Mutating a nanobody against a replicative DNA helicase

The starting design is a 121-residue nanobody that rests its three binding loops against a largely helical surface of its target, a replicative DNA helicase from Xanthomonadaceae. The target sequence may represent just one domain. Every structure and effect described here is computed, and none comes from a binding experiment.

Target sequence: MRVPEDIHARVLELTRAIVDSYASADRKAAWELHAELREFCESTAAAGRDHPFLWETLADFTPDDRAAIELYKRALEQASLHGAATYEGSILLELAERHVTLGESALAYEYAVRADAVASGTDDLDLRRAISQFLLDNSVQDEEKPGSECNFPDAPPGPGAA

Starting nanobody: QVQLVETGGGSVQAGDSLTLSCAASERYPPIKAMGWYRQVPGKEREPVAALFLRFGLTNYADSVEGRFTISRDNAKNTMYLRMSSLKPEDTAVYYCAASRGYYEFYRPLYWGQGTQVTVSS

Computed backbone of the complex, before any changes:
Amino acid sequence: MRVPEDIHARVLELTRAIVDSYASADRKAAWELHAELREFCESTAAAGRDHPFLWETLADFTPDDRAAIELYKRALEQASLHGAATYEGSILLELAERHVTLGESALAYEYAVRADAVASGTDDLDLRRAISQFLLDNSVQDEEKPGSECNFPDAPPGPGAA
Amino acid sequence: QVQLVETGGGSVQAGDSLTLSCAASERYPPIKAMGWYRQVPGKEREPVAALFLRFGLTNYADSVEGRFTISRDNAKNTMYLRMSSLKPEDTAVYYCAASRGYYEFYRPLYWGQGTQVTVSS
Repeated sequence: MRVPEDIHARVLELTRAIVDSYASADRKAAWELHAELREFCESTAAAGRDHPFLWETLADFTPDDRAAIELYKRALEQASLHGAATYEGSILLELAERHVTLGESALAYEYAVRADAVASGTDDLDLRRAISQFLLDNSVQDEEKPGSECNFPDAPPGPGAA
Repeated sequence: QVQLVETGGGSVQAGDSLTLSCAASERYPPIKAMGWYRQVPGKEREPVAALFLRFGLTNYADSVEGRFTISRDNAKNTMYLRMSSLKPEDTAVYYCAASRGYYEFYRPLYWGQGTQVTVSS
């Protein structure tokens, strides 16, 4: 599902400005530019040009996990409407990652299993490997050992804590 | 988990070039930003260059802009810092860094062990 060139160009322009504001530690500018990106996404959708790219990008640049999850869900809705399995798989993985950060490991795992199911029907090997790595890193196979954290060479912060 | 390994450091003369490499242990980690920090003994680590993977956007510290170039080879899962016109004040330990979020690059989640760069006058 290709992104219209004018939409891509405007989103790129705004995200360039956002990352520049990060480097200068200008929090007011970052907030204002994020609001401008949101306004562009809303007006573009209202004009009948809605696209998962809009909400996925806005979510990527949204630090608050709960706010980002809502935007990713909006992106997922658009991807599902158009049968865009690679978009769906990518967005589901992002949802899983945000839920891990919130310590919601069971829900994160459910999103990752859905991502795996959707992506398995695609030829996107990079995405399929990323989903598989997420499932390995967030396995809940650890026994509840007294007072010890598990140290795995490939593990992120514990299941559901990160 | 992602592990980062730097190579390419060394001793050179002012005006010389060096290229640092950073290899990630995972082929597809969930990384949104990567880059380089440096640390002079007794000072805080400071950002040098950042690469934001969504659109390939780059930022550089003012002191290195125009002299340093960050790039990435996705096929090799390797990031590079080409440093040209090196100055004695570029002498530092250089660290590869990566983060899962774009804002979080300035609070990186993953660090390499560092590689020494020494520039003599």

Residues are numbered sequentially along each chain, without an antibody numbering scheme. In CDR2, Phe55 lies among target His8, Val11, Leu12, Thr15, Phe53 and Thr57, while the binder's Phe52, Leu57 and Asn59 gather around target Val19. Binder Arg54 forms salt bridges with target Glu56 and Asp60. From CDR1, Lys32 pairs with target Asp60 and Glu94, and the tyrosines of CDR3 cover target Tyr22, Ala23, Asp60 and Phe61. Each variant is made from, and compared with, the best design so far, called the parent.

The first variant combines Y28H in CDR1 with R100D in CDR3. Neither original residue has a steady target contact. Predicted affinity is essentially unchanged, and the parent stays. The pose shifts, but His28 only grazes target Asp137 and Asp100 finds no partner, which may explain why even a charge reversal is tolerated.

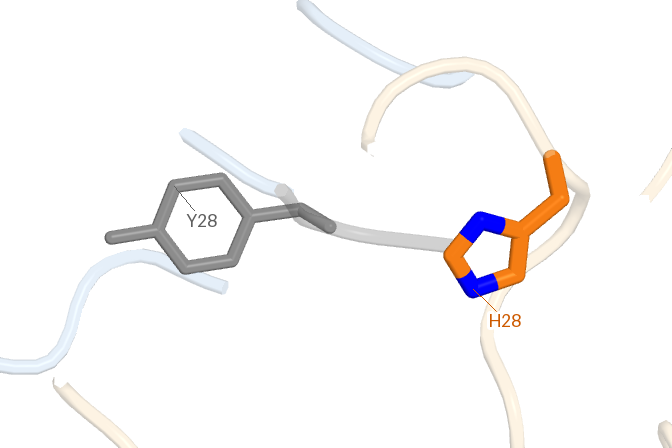
Y28H is shown with the old binder laid onto the new pose, the old side chain gray and the new orange; target residues, blue in close-ups, are too distant to be drawn here. In every panel, a dashed line is a polar contact in that particular model; the text follows the consensus of the predictions, so the two can differ.

Y28K changes the same free tyrosine, while N59S replaces an asparagine that hydrogen-bonds to the backbone of target Val19 and touches Ala23. This variant is predicted to bind worse. Lys28 makes no lasting contact, and Ser59 bonds to target Asp20 instead. Losing the asparagine's contacts may be the cost, although the shifted pose also separates binder Tyr103 from target Tyr22.

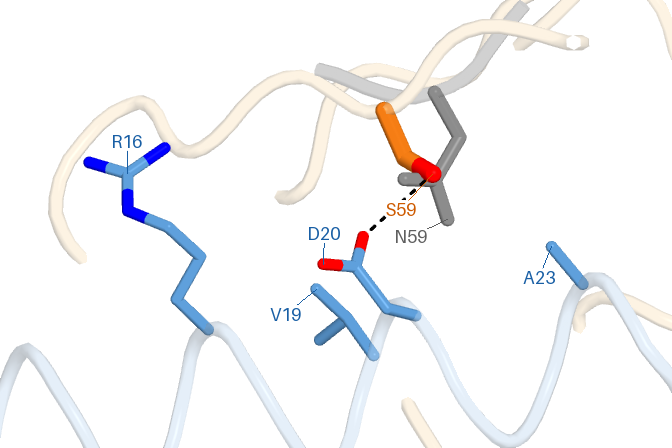
N59S is shown with target Arg16, Val19, Asp20 and Ala23.

N59F and Y106F put phenylalanine in place of that asparagine and of a tyrosine lying against target Tyr22 and Ala23. Predicted affinity decreases sharply. Phe59 still touches target Ala23 but cannot hydrogen-bond through its side chain, and Phe106 retains only Tyr22. Stripping polar groups from both positions plausibly suits this patch poorly.

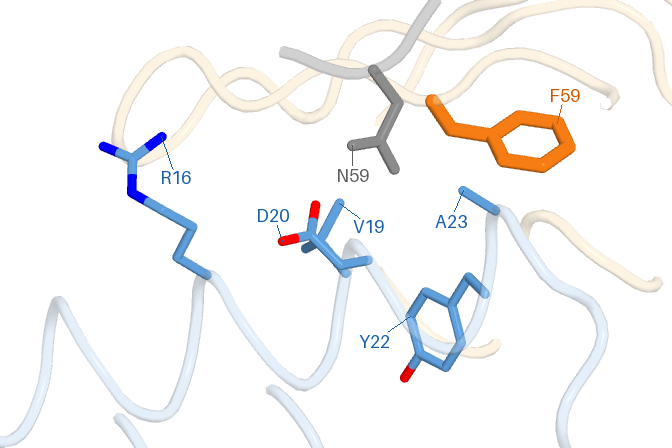
N59F is shown with target Arg16, Val19, Asp20, Tyr22 and Ala23.

F52Y adds a hydroxyl to the ring on target Val19, and F55L replaces the ring nestled among target Val11, Leu12, Phe53 and their neighbors. The result is expected to be a weaker binder. Tyr52 keeps its contact, whereas Leu55 gains target Phe61 but loses His8, Val11 and Thr57. Leucine probably fills this site less completely, though the hydroxyl may also contribute.

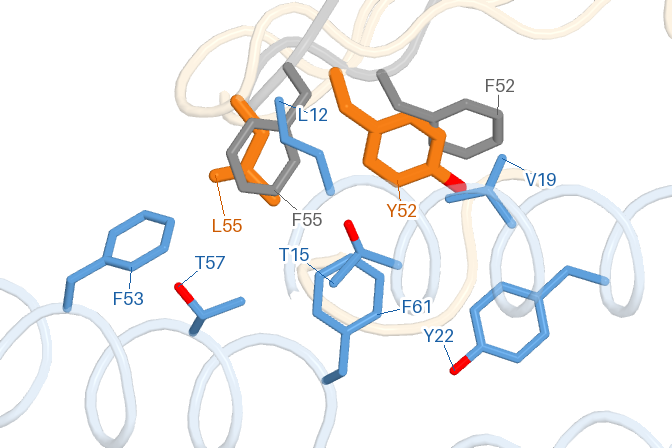
F55L and F52Y are shown with target residues including Leu12, Thr15, Val19, Phe53 and Phe61.

In CDR3, G101R gives a side chain to a position with no steady contact, and Y106Q replaces the tyrosine on target Tyr22 and Ala23. Predicted affinity increases, and this variant becomes the parent. Gln106 hydrogen-bonds to the backbone of target Tyr22 and Ala23 and touches Ala25. An amide suits the end of a helix, where backbone groups often lack partners. Binder Arg101 bonds to target Thr101 and lies along Arg98 despite their like charges. Either mutation could supply the gain. The pose also adjusts, so several binder residues now have different partners.

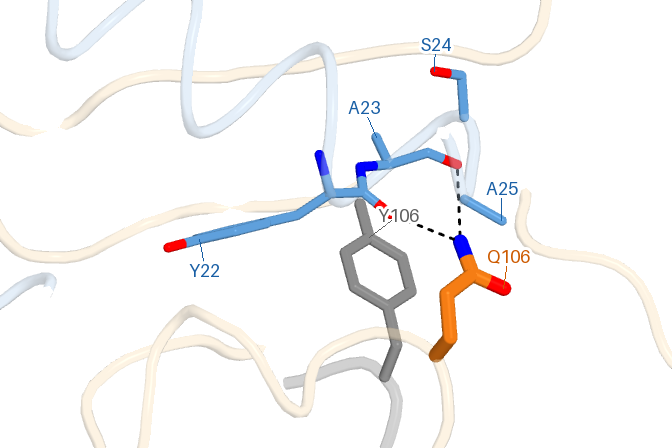
Y106Q is shown with target Tyr22, Ala23, Ser24 and Ala25.

In this parent, Lys32 forms a salt bridge with target Glu94, and Phe52 touches target Val19 and Tyr22. Combining K32G and F52I is predicted to diminish binding greatly. Gly32 has no stable contact, and Ile52 reaches only Val19. The loss of a charge pair and of aromatic surface is a likely cause, and glycine may also loosen the loop.

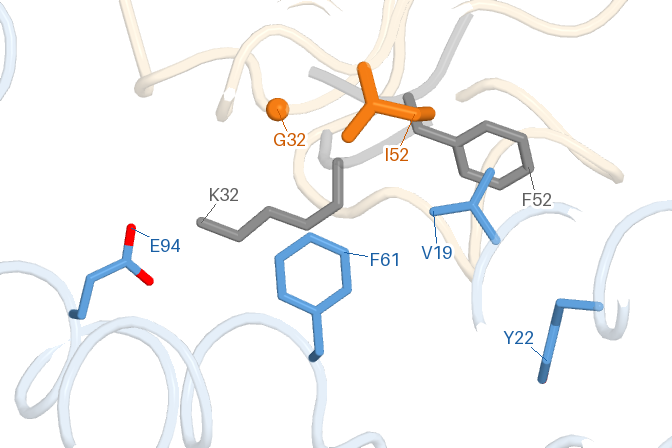
F52I and K32G are shown with target Val19, Tyr22, Phe61 and Glu94.

Y28L replaces a tyrosine that now rests on target Ala130 and Gln133, and L57K replaces the leucine spanning target Thr15, Arg16 and Val19. The variant is predicted to bind far worse. Leu28 disengages, while Lys57 keeps target Arg16 and gains a salt bridge with Asp20. That bridge apparently cannot repay the lost packing, which extends to the neighbors: binder Arg54 leaves target Thr57, and Phe55 leaves target Val11.

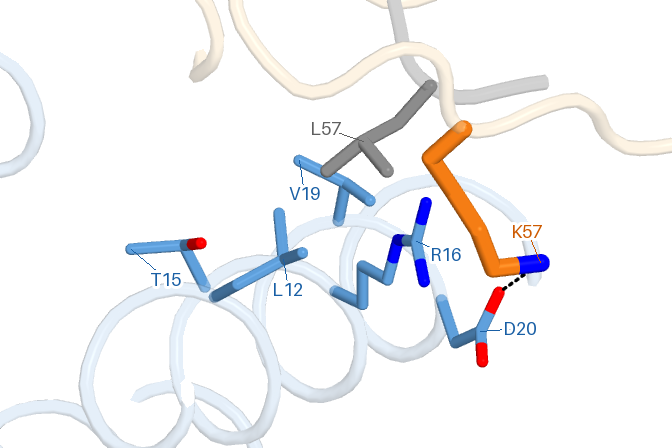
L57K is shown with target Leu12, Thr15, Arg16, Val19 and Asp20.

Y28H and L57V alter the same contacts, this time keeping position 57 hydrophobic. Predicted affinity again decreases steeply. His28 only brushes target Gln133, Val57 reaches only target Arg16, and the same neighboring contacts disappear. Valine seems too short to do leucine's work. Y28H could also matter, because its earlier tolerance came when the tyrosine had no partner.

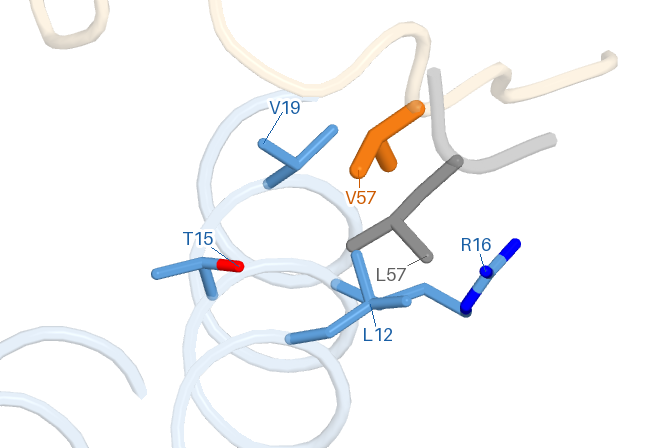
L57V is shown with target Leu12, Thr15, Arg16 and Val19.

Y28S removes the same ring, and N59R replaces an asparagine that now bonds to target Asp20 and touches Ala23. This is expected to be a much weaker binder. Ser28 has no steady partner, while Arg59 keeps Ala23 and forms a salt bridge with Asp20 in a shifted pose. The lost ring or the bulk of arginine may outweigh the new charge pair.

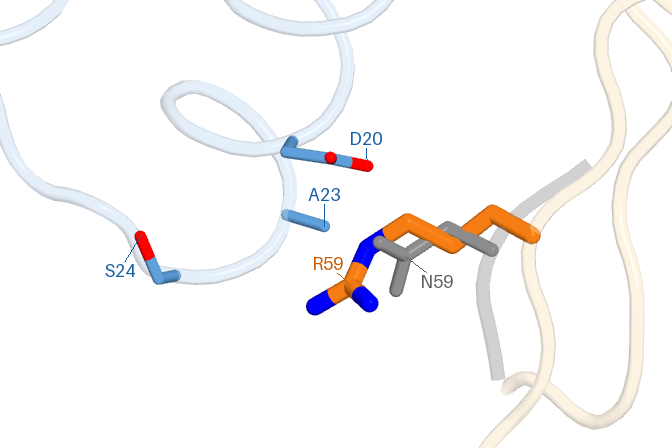
N59R is shown with target Asp20, Ala23 and Ser24.

The next variant carries R54K and Y103W. Arg54 pairs with target Glu56 and Asp60, bonds to Thr57 and touches Phe61. Binder Tyr103 lies on target Tyr22 and Pro63, bonding to the proline's backbone. Together the mutations are predicted to boost binding, and both pass into a new parent. Lys54 keeps the Asp60 bridge and still touches Thr57 and Phe61. Trp103 gives up the hydrogen bond but spreads across target Tyr22, Phe61, Thr62 and Pro63. Broader coverage of this mostly nonpolar patch is a plausible explanation, although the two effects are not separated.

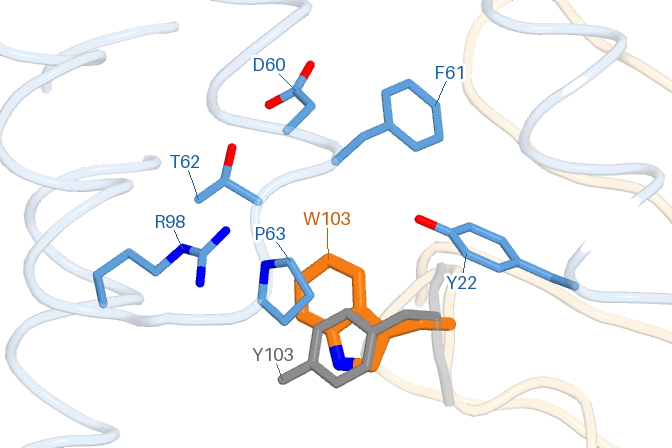
Y103W is shown with target Tyr22, Asp60, Phe61, Thr62, Pro63 and Arg98.

P29S and R107N change two residues that have no consistent target contact. Predicted affinity stays about level, and the parent is retained. Neither new side chain engages the target, so these positions probably contribute little.

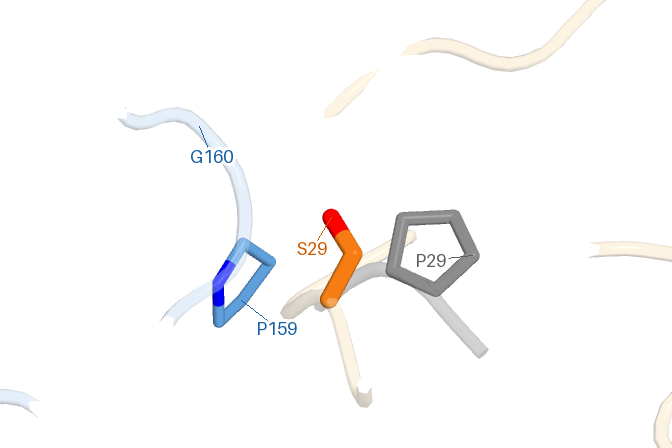
P29S is shown with target Pro159 and Gly160.

P29S is then paired with P30S, which replaces a proline at the very edge of contact with target Glu97. The variant is predicted to bind about as well as the parent and is not adopted. Ser29 bonds to target Glu97 and touches Ala130, while Ser30 remains marginal. The contacts do not explain why these additions bring no gain.

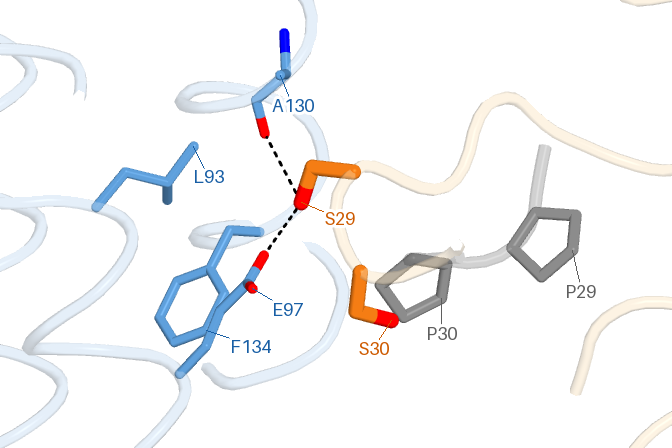
P29S and P30S are shown with target Leu93, Glu97, Ala130 and Phe134, with the old binder laid onto the new pose.

F55Y modifies the ring against target Val11, Leu12, Thr15, Phe53 and Thr57, while L57I reshapes the side chain on target Thr15, Arg16 and Val19. Predicted affinity decreases. Ile57 keeps the leucine's partners, but Tyr55 bonds to target Asp60 and meets Phe61, leaving Val11, Thr15 and Phe53. The hydroxyl may draw the ring out of its hydrophobic seat.

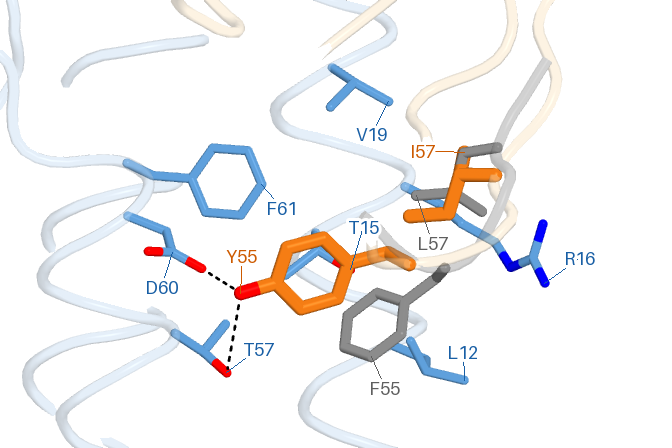
F55Y and L57I are shown with target residues including Leu12, Thr15, Val19, Thr57 and Asp60.

T58W enlarges a residue that only skims target Asp20, and W103Y restores tyrosine on the patch formed by target Tyr22, Phe61, Thr62 and Pro63. The pair is predicted to diminish binding. Trp58 bonds through its backbone to target Arg16. Tyr103 bonds to target Arg98 and the Pro63 backbone but loses Tyr22 and Phe61. This supports the idea that aromatic coverage matters more here than hydrogen bonds, though Trp58 and a shifted pose complicate the comparison.

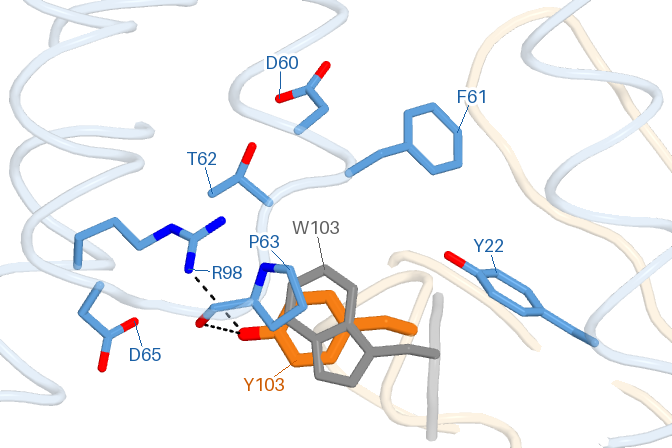
W103Y is shown with target residues including Tyr22, Phe61, Thr62, Pro63 and Arg98.

F52W enlarges the ring on target Val19, and N59L replaces the amide that bonds to target Asp20 beside Ala23. The variant is predicted to bind worse. Trp52 gains no new partner, and Leu59 makes only glancing contact with target Arg16, Asp20 and Ala23. Binder Gln106 also loses its bond to target Tyr22, so the missing hydrogen bonds are a reasonable suspect.

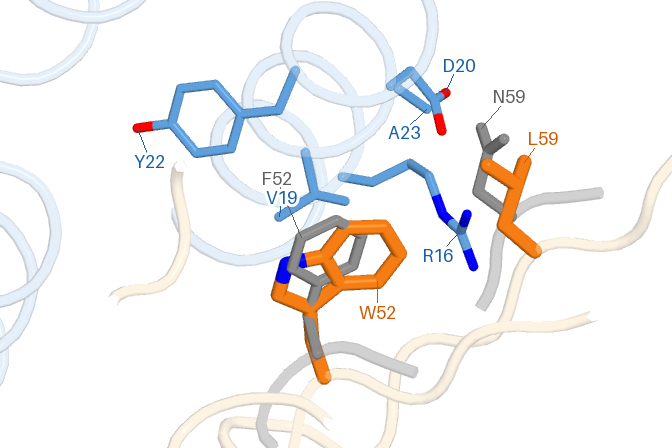
N59L and F52W are shown with target Arg16, Val19, Asp20, Tyr22 and Ala23.

K54M replaces the lysine that pairs with target Asp60 and lies on Thr57 and Phe61, while R100T changes an arginine scarcely reaching target Glu97. The result is expected to be a weaker binder. Met54 touches the lysine's partners but cannot form a salt bridge, and Thr100 has no steady contact. Since an earlier variant tolerated a change at position 100, the lost charge at 54 is the likelier cause.

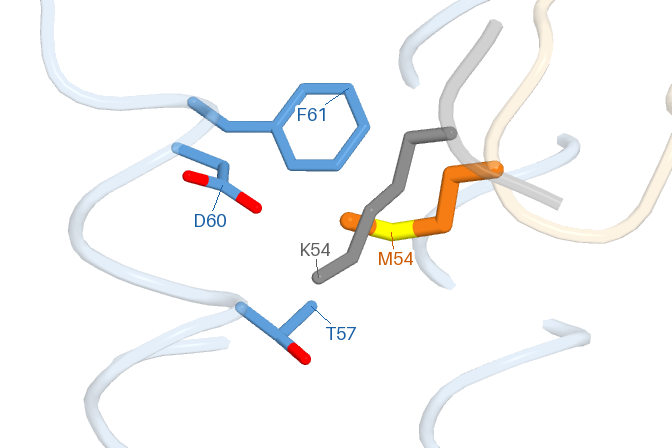
K54M is shown with target Thr57, Asp60 and Phe61.

P30E replaces the proline bordering target Glu97, and N59S shortens the asparagine on target Asp20 and Ala23. Predicted affinity is little changed, and the parent stays. Glu30 remains peripheral, Ser59 keeps the Asp20 hydrogen bond, and binder Lys32 gains a bridge to target Glu97. Serine may cost less than before because it now preserves the asparagine's bonding partner, although the accompanying mutation also differs.

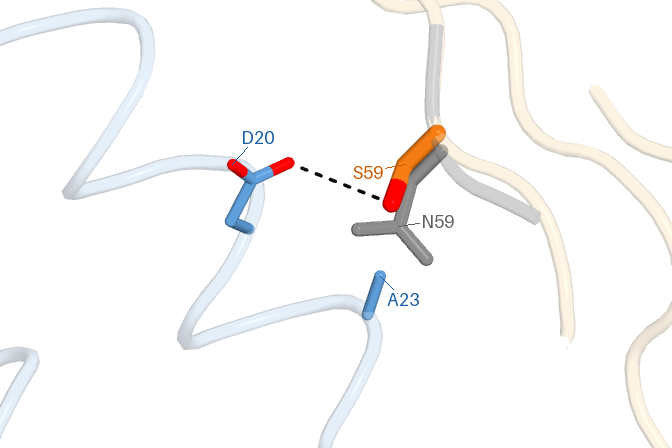
N59S is shown with target Asp20 and Ala23.

The best design overall carries R54K, G101R, Y103W and Y106Q. It is expected to be a stronger binder than the starting nanobody, and its interface is modelled with confidence.

Final nanobody: QVQLVETGGGSVQAGDSLTLSCAASERYPPIKAMGWYRQVPGKEREPVAALFLKFGLTNYADSVEGRFTISRDNAKNTMYLRMSSLKPEDTAVYYCAASRRYWEFQRPLYWGQGTQVTVSS

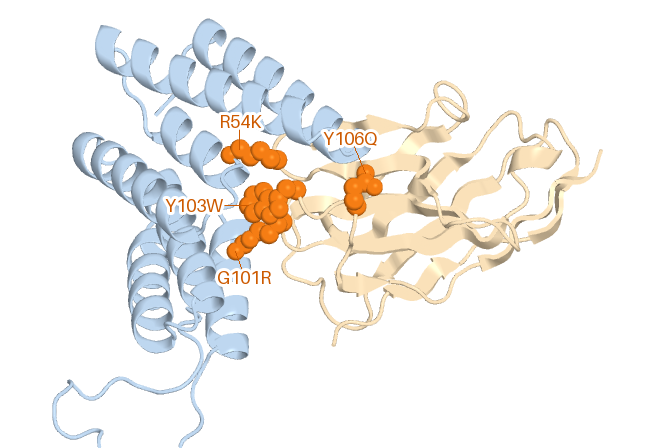
The final complex is shown with the target pale blue, the binder pale orange and the side chains that differ from the start as orange spheres.

Against this target, the predictions favor a closely fitted hydrophobic center in CDR2: Phe55 against target Val11, Leu12 and Phe53, Leu57 across target Thr15, Arg16 and Val19, and Phe52 beside it on Val19. They favor positive side chains at binder positions 32 and 54, facing target Glu94 and Asp60, and a small hydrogen-bonding residue at 59, near target Asp20. In CDR3, the preferred combination has Tyr102 and the broad Trp103 over target Tyr22 and Phe61, Gln106 at the backbone of target Tyr22 and Ala23, and Arg101 reaching target Thr101. Because the mutations come in pairs, these individual preferences remain inferences.

Binder positions 29, 30, 100 and 107 appear more permissive, while Tyr28 is safer kept when it touches the target. The predictions discourage shrinking or hydroxylating Phe55, shortening or charging Leu57, removing the charge at 32 or 54, and placing bulky or nonpolar residues at 59. A new salt bridge or hydrogen bond gained at the expense of the central packing is generally predicted to be a poor trade.